# A minibinder against a Bacteroidota recombinase

The target was a recombinase from Bacteroidota, or possibly one domain of it.

Target sequence: MPIKRCSDQKRQTLEEFYSEWASSESDTSSGIGKCMLSIIEFINVTFKETQIYGLTSHAHLLLRPIDNWTEVDWFVAFVSNGKDFHIEYRVPKNKQSWENAKVTGEAKSFEKFKKFLIIAMTESEGWTESQELKKLYLKWKTQSE

Starting binder sequence: GDLFELVRGRRRLTEDGRVIEARIRPVRPLAVTARRTVTIGRSVRLTVEVEPDPDDPDVLVVRIRKAEGGLLPLDFNAAALRAVVNRVLDEIRQ

A model of the two together, with the target as the first chain:
């Protein structure tokens, strides 16, 4: 199931948004656009039955399990220029080590980022009903060692 | 009772799993470099490293990770952090 743009930003699809970045005259913006498109493709290929909505904030892609606004919470946020992958995710209040604690991570490769994305989606508890996410989480843990 | 005040926390996802870095202000002044292993529950072994903050002599930097690597327990919450840090501070002062 392809990732859907949140209805608050439906003027463009996520692919249209990041294609504009990829076409930028700036090498920095172009690099970000191309990398974010590759990550979106990975998400679309990987999650066939898991509903994911996307919201953009500058170059960052913010993920959540539902479209509608009840609180200003994203579950997972990330951005990359192809060399550095930055990811951040929220955790449930009862698992926070201090008030409003979030988890941040940085990866230097797409393969590491894929693992971090699976961890982030799982540990944020935004997609607890997703069986394909649960299987991926177990698979990555087993292959990781 | 807590033996410290949390000044700032950072929870990071790394290749080895998850690391908590806590900057704390001990209730009684303490400037030490130390490393301890703490077991929580039946089998979760943690490495806890403590060192003075180079920018603030009243602050200790405490780094917590699983000793064998991997992810800290999902439920490593505020109570768990308090218990681990208090235990390490007690052990250092002995």
């Amino acid at each position: 199931m392809p990732i859907k743009r949140c209805s608050d930003q439906k003027r463009q699809t996520l692919e249209e948004f990041y294609s504009e970045w990829a076409s930028s005259e700036s090498d920095t913006s172009s690099g970000i656009g191309k990398c974010m498109l590759s990550i979106i493709e990975f998400i679309n290929v990987t999650f066939k039955e898991t509903q994911i909505y996307g919201l953009t904030s500058h170059a960052h892609l913010l993920l959540r399990p539902i479209d509608n606004w009840t609180e200003v919470d994203w579950f997972v946020a990330f951005v990359s220029n192809g060399k550095d992958f930055h990811i951040e995710y929220r955790v449930p209040k009862n698992k926070q080590s201090w008030e409003n604690a979030k988890v941040t991570g940085e990866a230097k490769s797409f393969e590491k980022f894929k693992k971090f994305l699976i961890i982030a989606m799982t540990e944020s508890e935004g997609w607890t009903e997703s069986q394909e996410l649960k299987k991926l989480y177990l698979k990555w843990k087993t292959q990781s060692e | 009772g807590d033996l410290f005040e949390l000044v700032r926390g950072r929870r990071r996802l790394t290749e080895d799993g998850r690391v908590i870095e806590a900057r704390i202000r001990p209730v009684r002044p303490l400037a030490v470099t130390a490393r301890r292993t703490v077991t929580i529950g039946r089998s979760v072994r943690l490495t806890v490293e403590v060192e003075p903050d180079p920018d603030d002599p009243d602050v200790l930097v405490v780094r917590i990770r699983k000793a064998e690597g991997g992810l800290l327990p999902l439920d490593f919450n505020a109570a768990a952090l308090r218990a681990v840090v208090n235990r390490v501070l007690d052990e250092i002062r002995q």

All structures and effects on binding described here were computed predictions, not measurements.

## The binder's first helix and target Trp98

The first trial combined two binder edits, Leu72Phe and Leu81Phe. Leu72, in a loop, had no consistent target contact, while Leu81, in the first helix, rested against target Trp98. Predicted affinity was higher, and both edits entered the running best. Phe72 still had no regular partner, but Phe81 touched target Ser97 as well as Trp98. The broader ring may have covered this target loop better, although neither edit was tested alone.

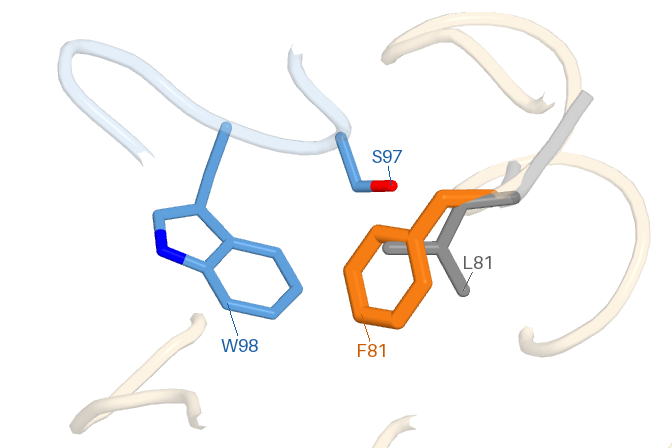
Leu81Phe beside target Ser97 and Trp98, with the old side chain in gray, the new one in orange and target residues in blue. Dashes in these pictures mark polar contacts in a single prediction; the text follows the consensus of the predictions, so the two can differ.

Ala78Asn changed a residue of the same helix whose backbone hydrogen-bonded to that of target Gln96. The variant was predicted to bind worse. Asn78 kept that bond, leaned on target Ser97 and bonded to its backbone, but binder Leu74 lost contact with target Lys95. The larger side chain may have gained its contacts by disturbing the adjoining binder loop.

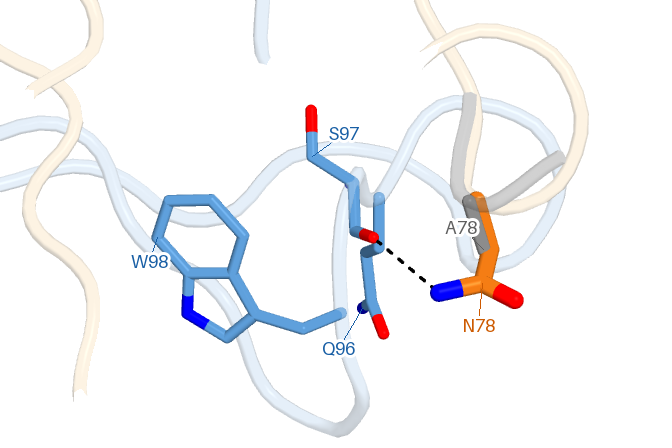
Ala78Asn with target Gln96, Ser97 and Trp98.

## The first strand and nearby loops

Gly9Asn added a side chain in the binder's first strand, where glycine only grazed target Trp98. Predicted affinity was far lower, and the binder could not be placed reliably. The site may need glycine's small size or backbone freedom.

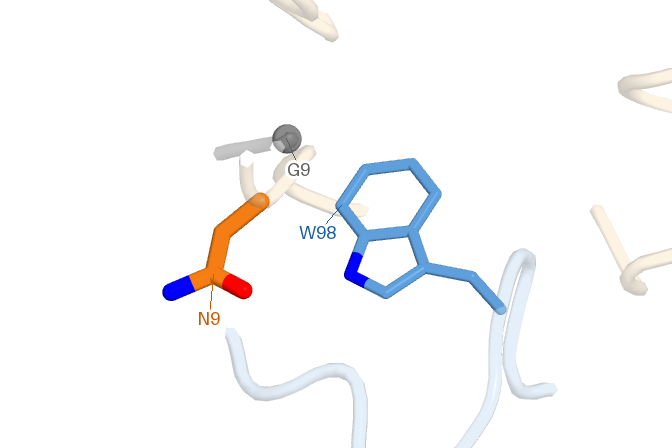
Gly9Asn near target Trp98, overlaid on the earlier design's pose.

Thr14Ile altered the loop after that strand, where threonine lightly brushed target Phe116. This edit was expected to reduce affinity greatly, and it left the binding geometry uncertain. So slight a contact does not explain the loss; perhaps the hydroxyl helped shape the binder's turn.

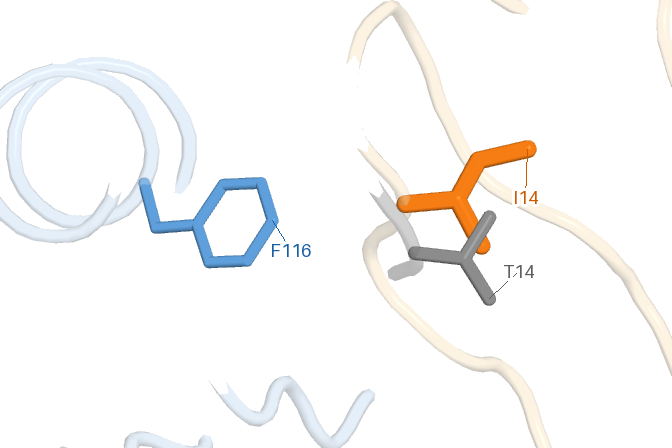
Thr14Ile beside target Phe116.

The next trial paired Leu13Val with Leu71Glu. Binder Leu13, in the first strand, shared a backbone hydrogen bond with target Thr104 and nestled against Phe116 and Ile119 of a target helix. Loop residue Leu71 had no persistent contact in the running best. The pair was predicted to bind worse. Val13 kept the bond and Phe116 but exchanged Ile119 for target Val103, Glu71 found no steady partner, and binder Leu74 lost target Lys95. Valine may have been too short to span the hydrophobic patch, though the new charge could also have contributed.

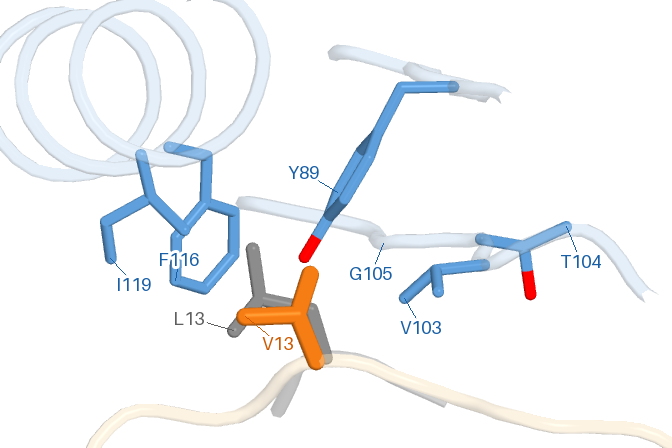
Leu13Val among target Val103, Thr104, Phe116 and Ile119.

Arg10Lys exchanged basic residues at a first-strand position that just reached target Trp98 and Thr104. Predicted affinity was essentially unchanged, and arginine stayed. Lysine skimmed only Trp98, suggesting that arginine's guanidinium group contributed little.

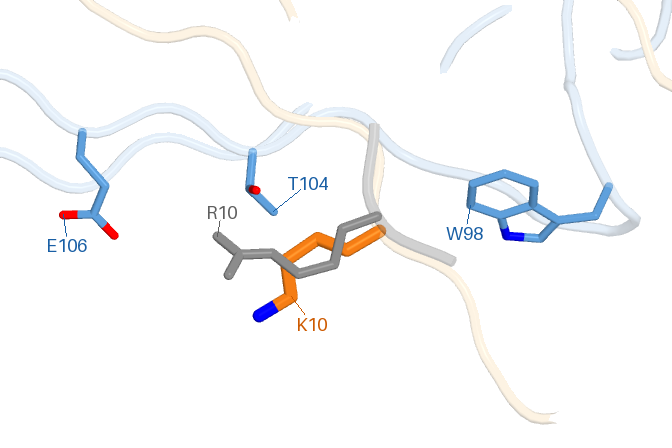
Arg10Lys with target Trp98, Thr104 and Glu106.

Leu13Glu and Leu74Ser replaced the leucine facing target Phe116 and Ile119 and a loop leucine lying against target Lys95 and Glu123. Together they were expected to reduce affinity sharply. No dependable complex emerged. Placing a charge on a hydrophobic patch and removing the loop's nonpolar contact could each have been costly.

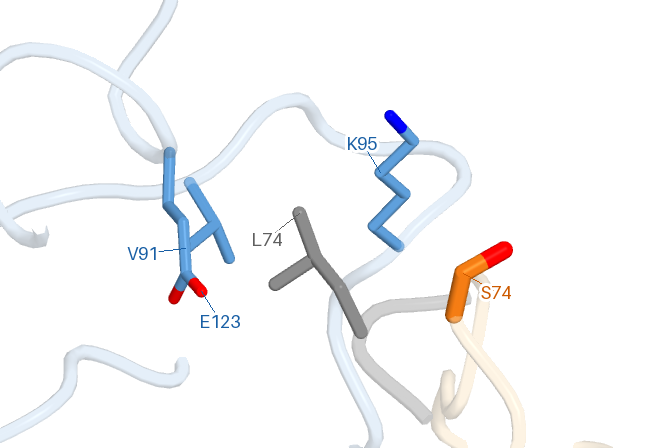
Leu74Ser near target Val91, Lys95 and Glu123, overlaid on the earlier design's pose.

Glu15Tyr changed a binder loop residue that lay along target Lys112 and hydrogen-bonded to the backbone of target Lys108. The variant was predicted to bind far worse, with no trustworthy placement. An acidic side chain probably suited this lysine-rich surface better than a bulky, neutral ring.

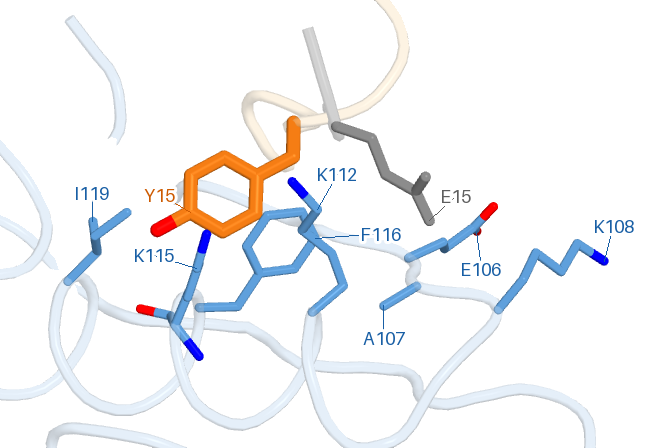
Glu15Tyr near target Lys108, Lys112 and Lys115, overlaid on the earlier design's pose.

Leu13Gln came with Ile20Leu, again changing the partner of target Phe116 and Ile119, along with a second-strand residue that pressed against target Trp98. Predicted affinity was much lower, and the new contacts could not be established. Glutamine's polar amide may have suited the hydrophobic patch poorly, but altered branching beside Trp98 could also have mattered.

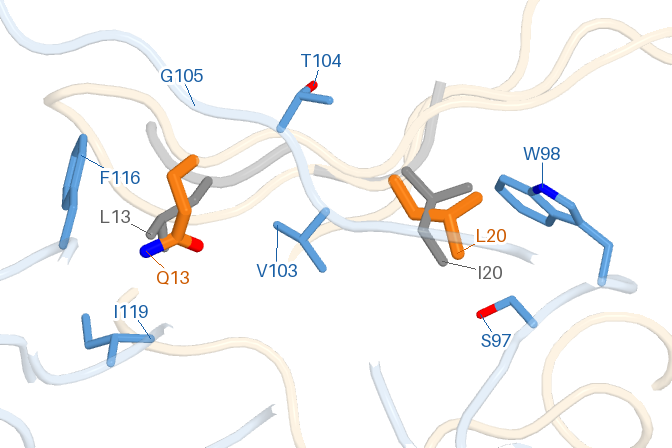
Leu13Gln and Ile20Leu with target Trp98, Thr104, Phe116 and Ile119.

Leu13Ala shortened the same leucine, while the accompanying Asp75Glu lengthened a binder loop residue in marginal contact with target Lys95. This combination was predicted to bind far worse and gave no reliable arrangement. Alanine presumably left the hydrophobic patch uncovered, although this trial could not separate the two edits.

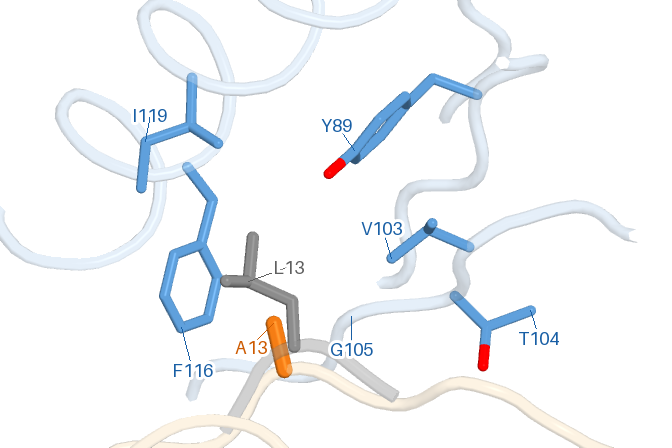
Leu13Ala among target Val103, Thr104, Phe116 and Ile119.

## Binder loops and target Lys95

Val27Leu enlarged a binder loop residue that had no sustained contact with the target. The edit was expected to enhance affinity, and it joined Phe72 and Phe81 in the running best. Leu27 made no steady contact either, but binder Leu71 now met target Trp140. The benefit was probably indirect, perhaps through a shift in how the binder's loops settled.

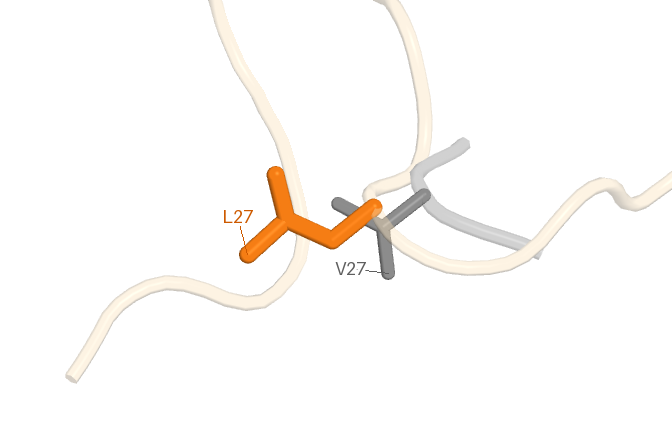
Val27Leu, with no target residue close enough to be drawn.

Asp75Glu was then tried alone. In the new running best, binder Asp75 formed a salt bridge with target Lys95. Predicted affinity was lower with glutamate. Glu75 preserved the bridge and also lay against the lysine, but binder Leu71 lost target Trp140, so the extra methylene may have displaced the loop. The loss was milder than when Leu13Ala accompanied it, which pointed to a cost for alanine, although the two backgrounds differed.

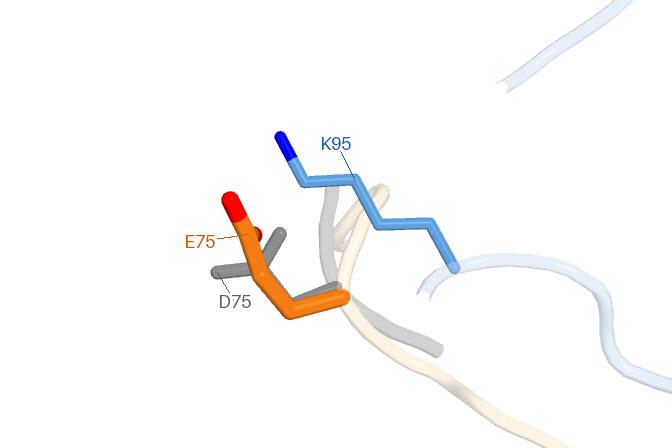
Asp75Glu beside target Lys95.

## The second strand and target Glu123

Arg18Glu reversed the charge of a residue in the binder's second strand that formed a salt bridge with target Glu123. Predicted affinity stayed about the same, and the edit was not kept. Glu18 only brushed target Tyr89 and Val103. Meanwhile, target Ser97 gained a hydrogen bond with binder Arg11 and lost one with the backbone of binder Phe76. The salt bridge appeared dispensable, perhaps because its attraction barely repaid the cost of stripping water from the charges.

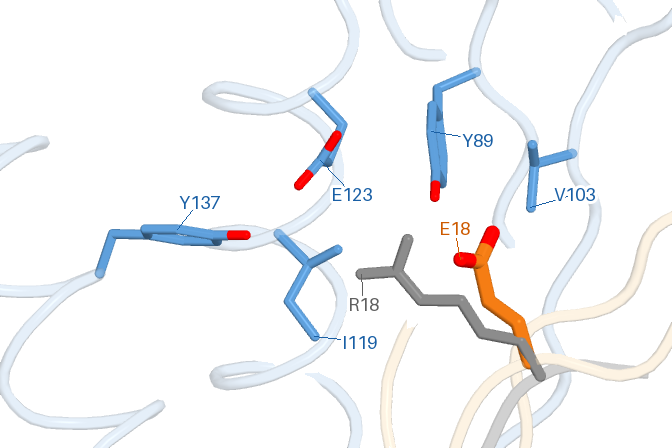
Arg18Glu with target Tyr89, Val103 and Glu123.

Arg18Gln put a neutral amide in place of the same salt-bridging arginine. This variant was predicted to bind better and became the running best. Gln18 hydrogen-bonded to both Tyr89 and Glu123 of the target, and binder Leu71 settled against target Ile119 and Tyr137. Binder Arg11 traded its bond to the backbone of target Lys95 for one to Ser97, which binder Phe81 no longer touched. Able to both donate and accept hydrogen bonds, glutamine probably matched this site better than either charged residue.

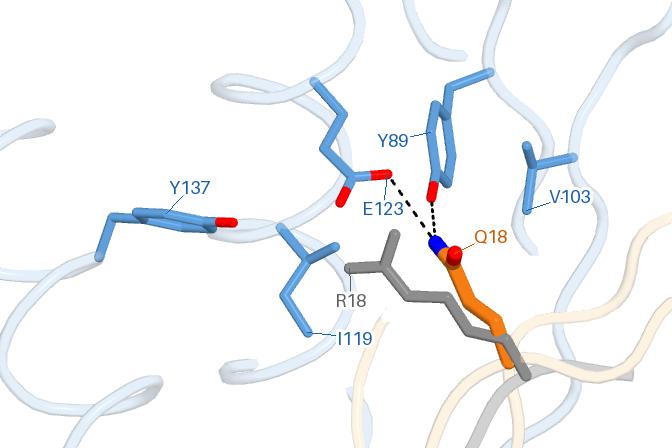
Arg18Gln with target Tyr89, Ile119, Glu123 and Tyr137.

## The first strand along target Thr104

Arg10Lys was repeated on this running best, where binder Arg10 still made only glancing contact with target Trp98 and Thr104. The variant was predicted to bind about equally well and was not adopted. Lysine again just reached Trp98, consistent with a peripheral position that accepted either basic residue.

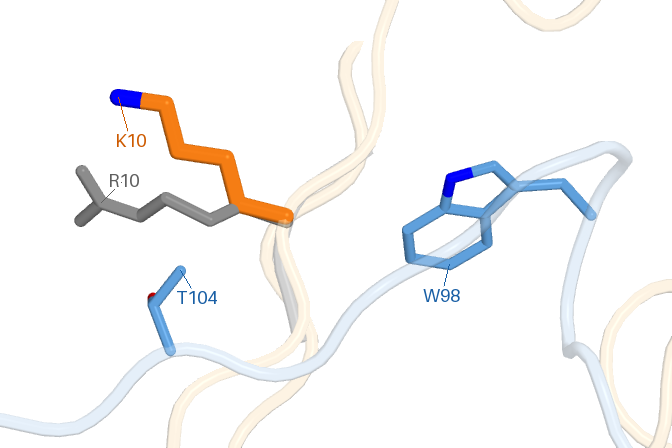
Arg10Lys beside target Trp98 and Thr104.

Arg11Gln changed the neighboring binder residue, which hydrogen-bonded to target Ser97, lay against Val103 and paired its backbone with Thr104. The edit was expected to reduce affinity. Gln11 retained Val103 and Thr104 but lost Ser97. Binder Leu74, Phe76 and Asn77 also lost their respective contacts with target Glu123, Ser97 and Lys95, although binder Glu15 and Phe81 regained theirs with target Lys108 and Ser97. Arginine's reach may have helped hold the target's loop against the binder's.

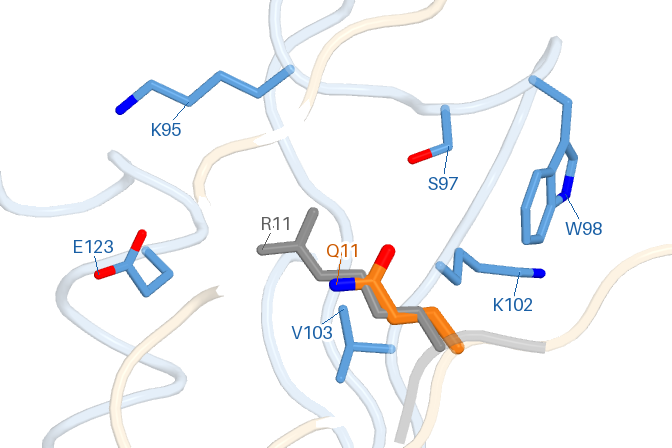
Arg11Gln among target Lys95, Ser97, Val103 and Glu123.

## The interface as a whole

The best design carried Arg18Gln, Val27Leu, Leu72Phe and Leu81Phe. Its predicted affinity was far higher than that of the starting binder, and its interface was modelled with confidence.

Final binder sequence: GDLFELVRGRRRLTEDGQVIEARIRPLRPLAVTARRTVTIGRSVRLTVEVEPDPDDPDVLVVRIRKAEGGLFPLDFNAAAFRAVVNRVLDEIRQ

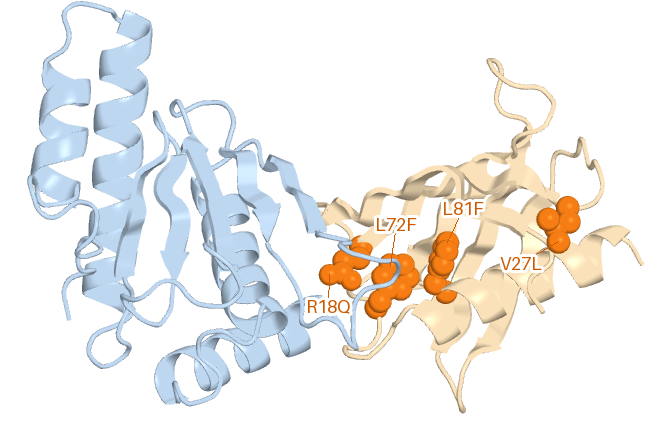
The final complex, with the target in pale blue, the binder in pale orange and side chains that differ from the start as orange spheres.

The predictions favored a binder that paired its backbone with target Thr104 through positions 11 and 13, and with target Ser97 and Gln96 through positions 76 and 78. Around these bonds, they favored nonpolar cover for two target patches: Leu13 and Leu71 over Phe116, Ile119 and Tyr137, and Leu6, Ile20 and Phe81 around Trp98. The preferred polar residues on the binder were a long arginine at 11, a glutamate at 15 forming a salt bridge with target Lys112, and a neutral glutamine at 18 linking target Tyr89 and Glu123. Leu27 helped without steady target contact, while Phe72 and Phe81 were supported only as a pair.

The predictions argued most strongly against Gly9Asn, Thr14Ile and Glu15Tyr, and also against Arg11Gln, Asp75Glu and Ala78Asn. Every variant with a smaller or more polar residue at binder position 13 was predicted to bind worse. Each also carried a second edit, but together they favored keeping a full-sized hydrophobic side chain there.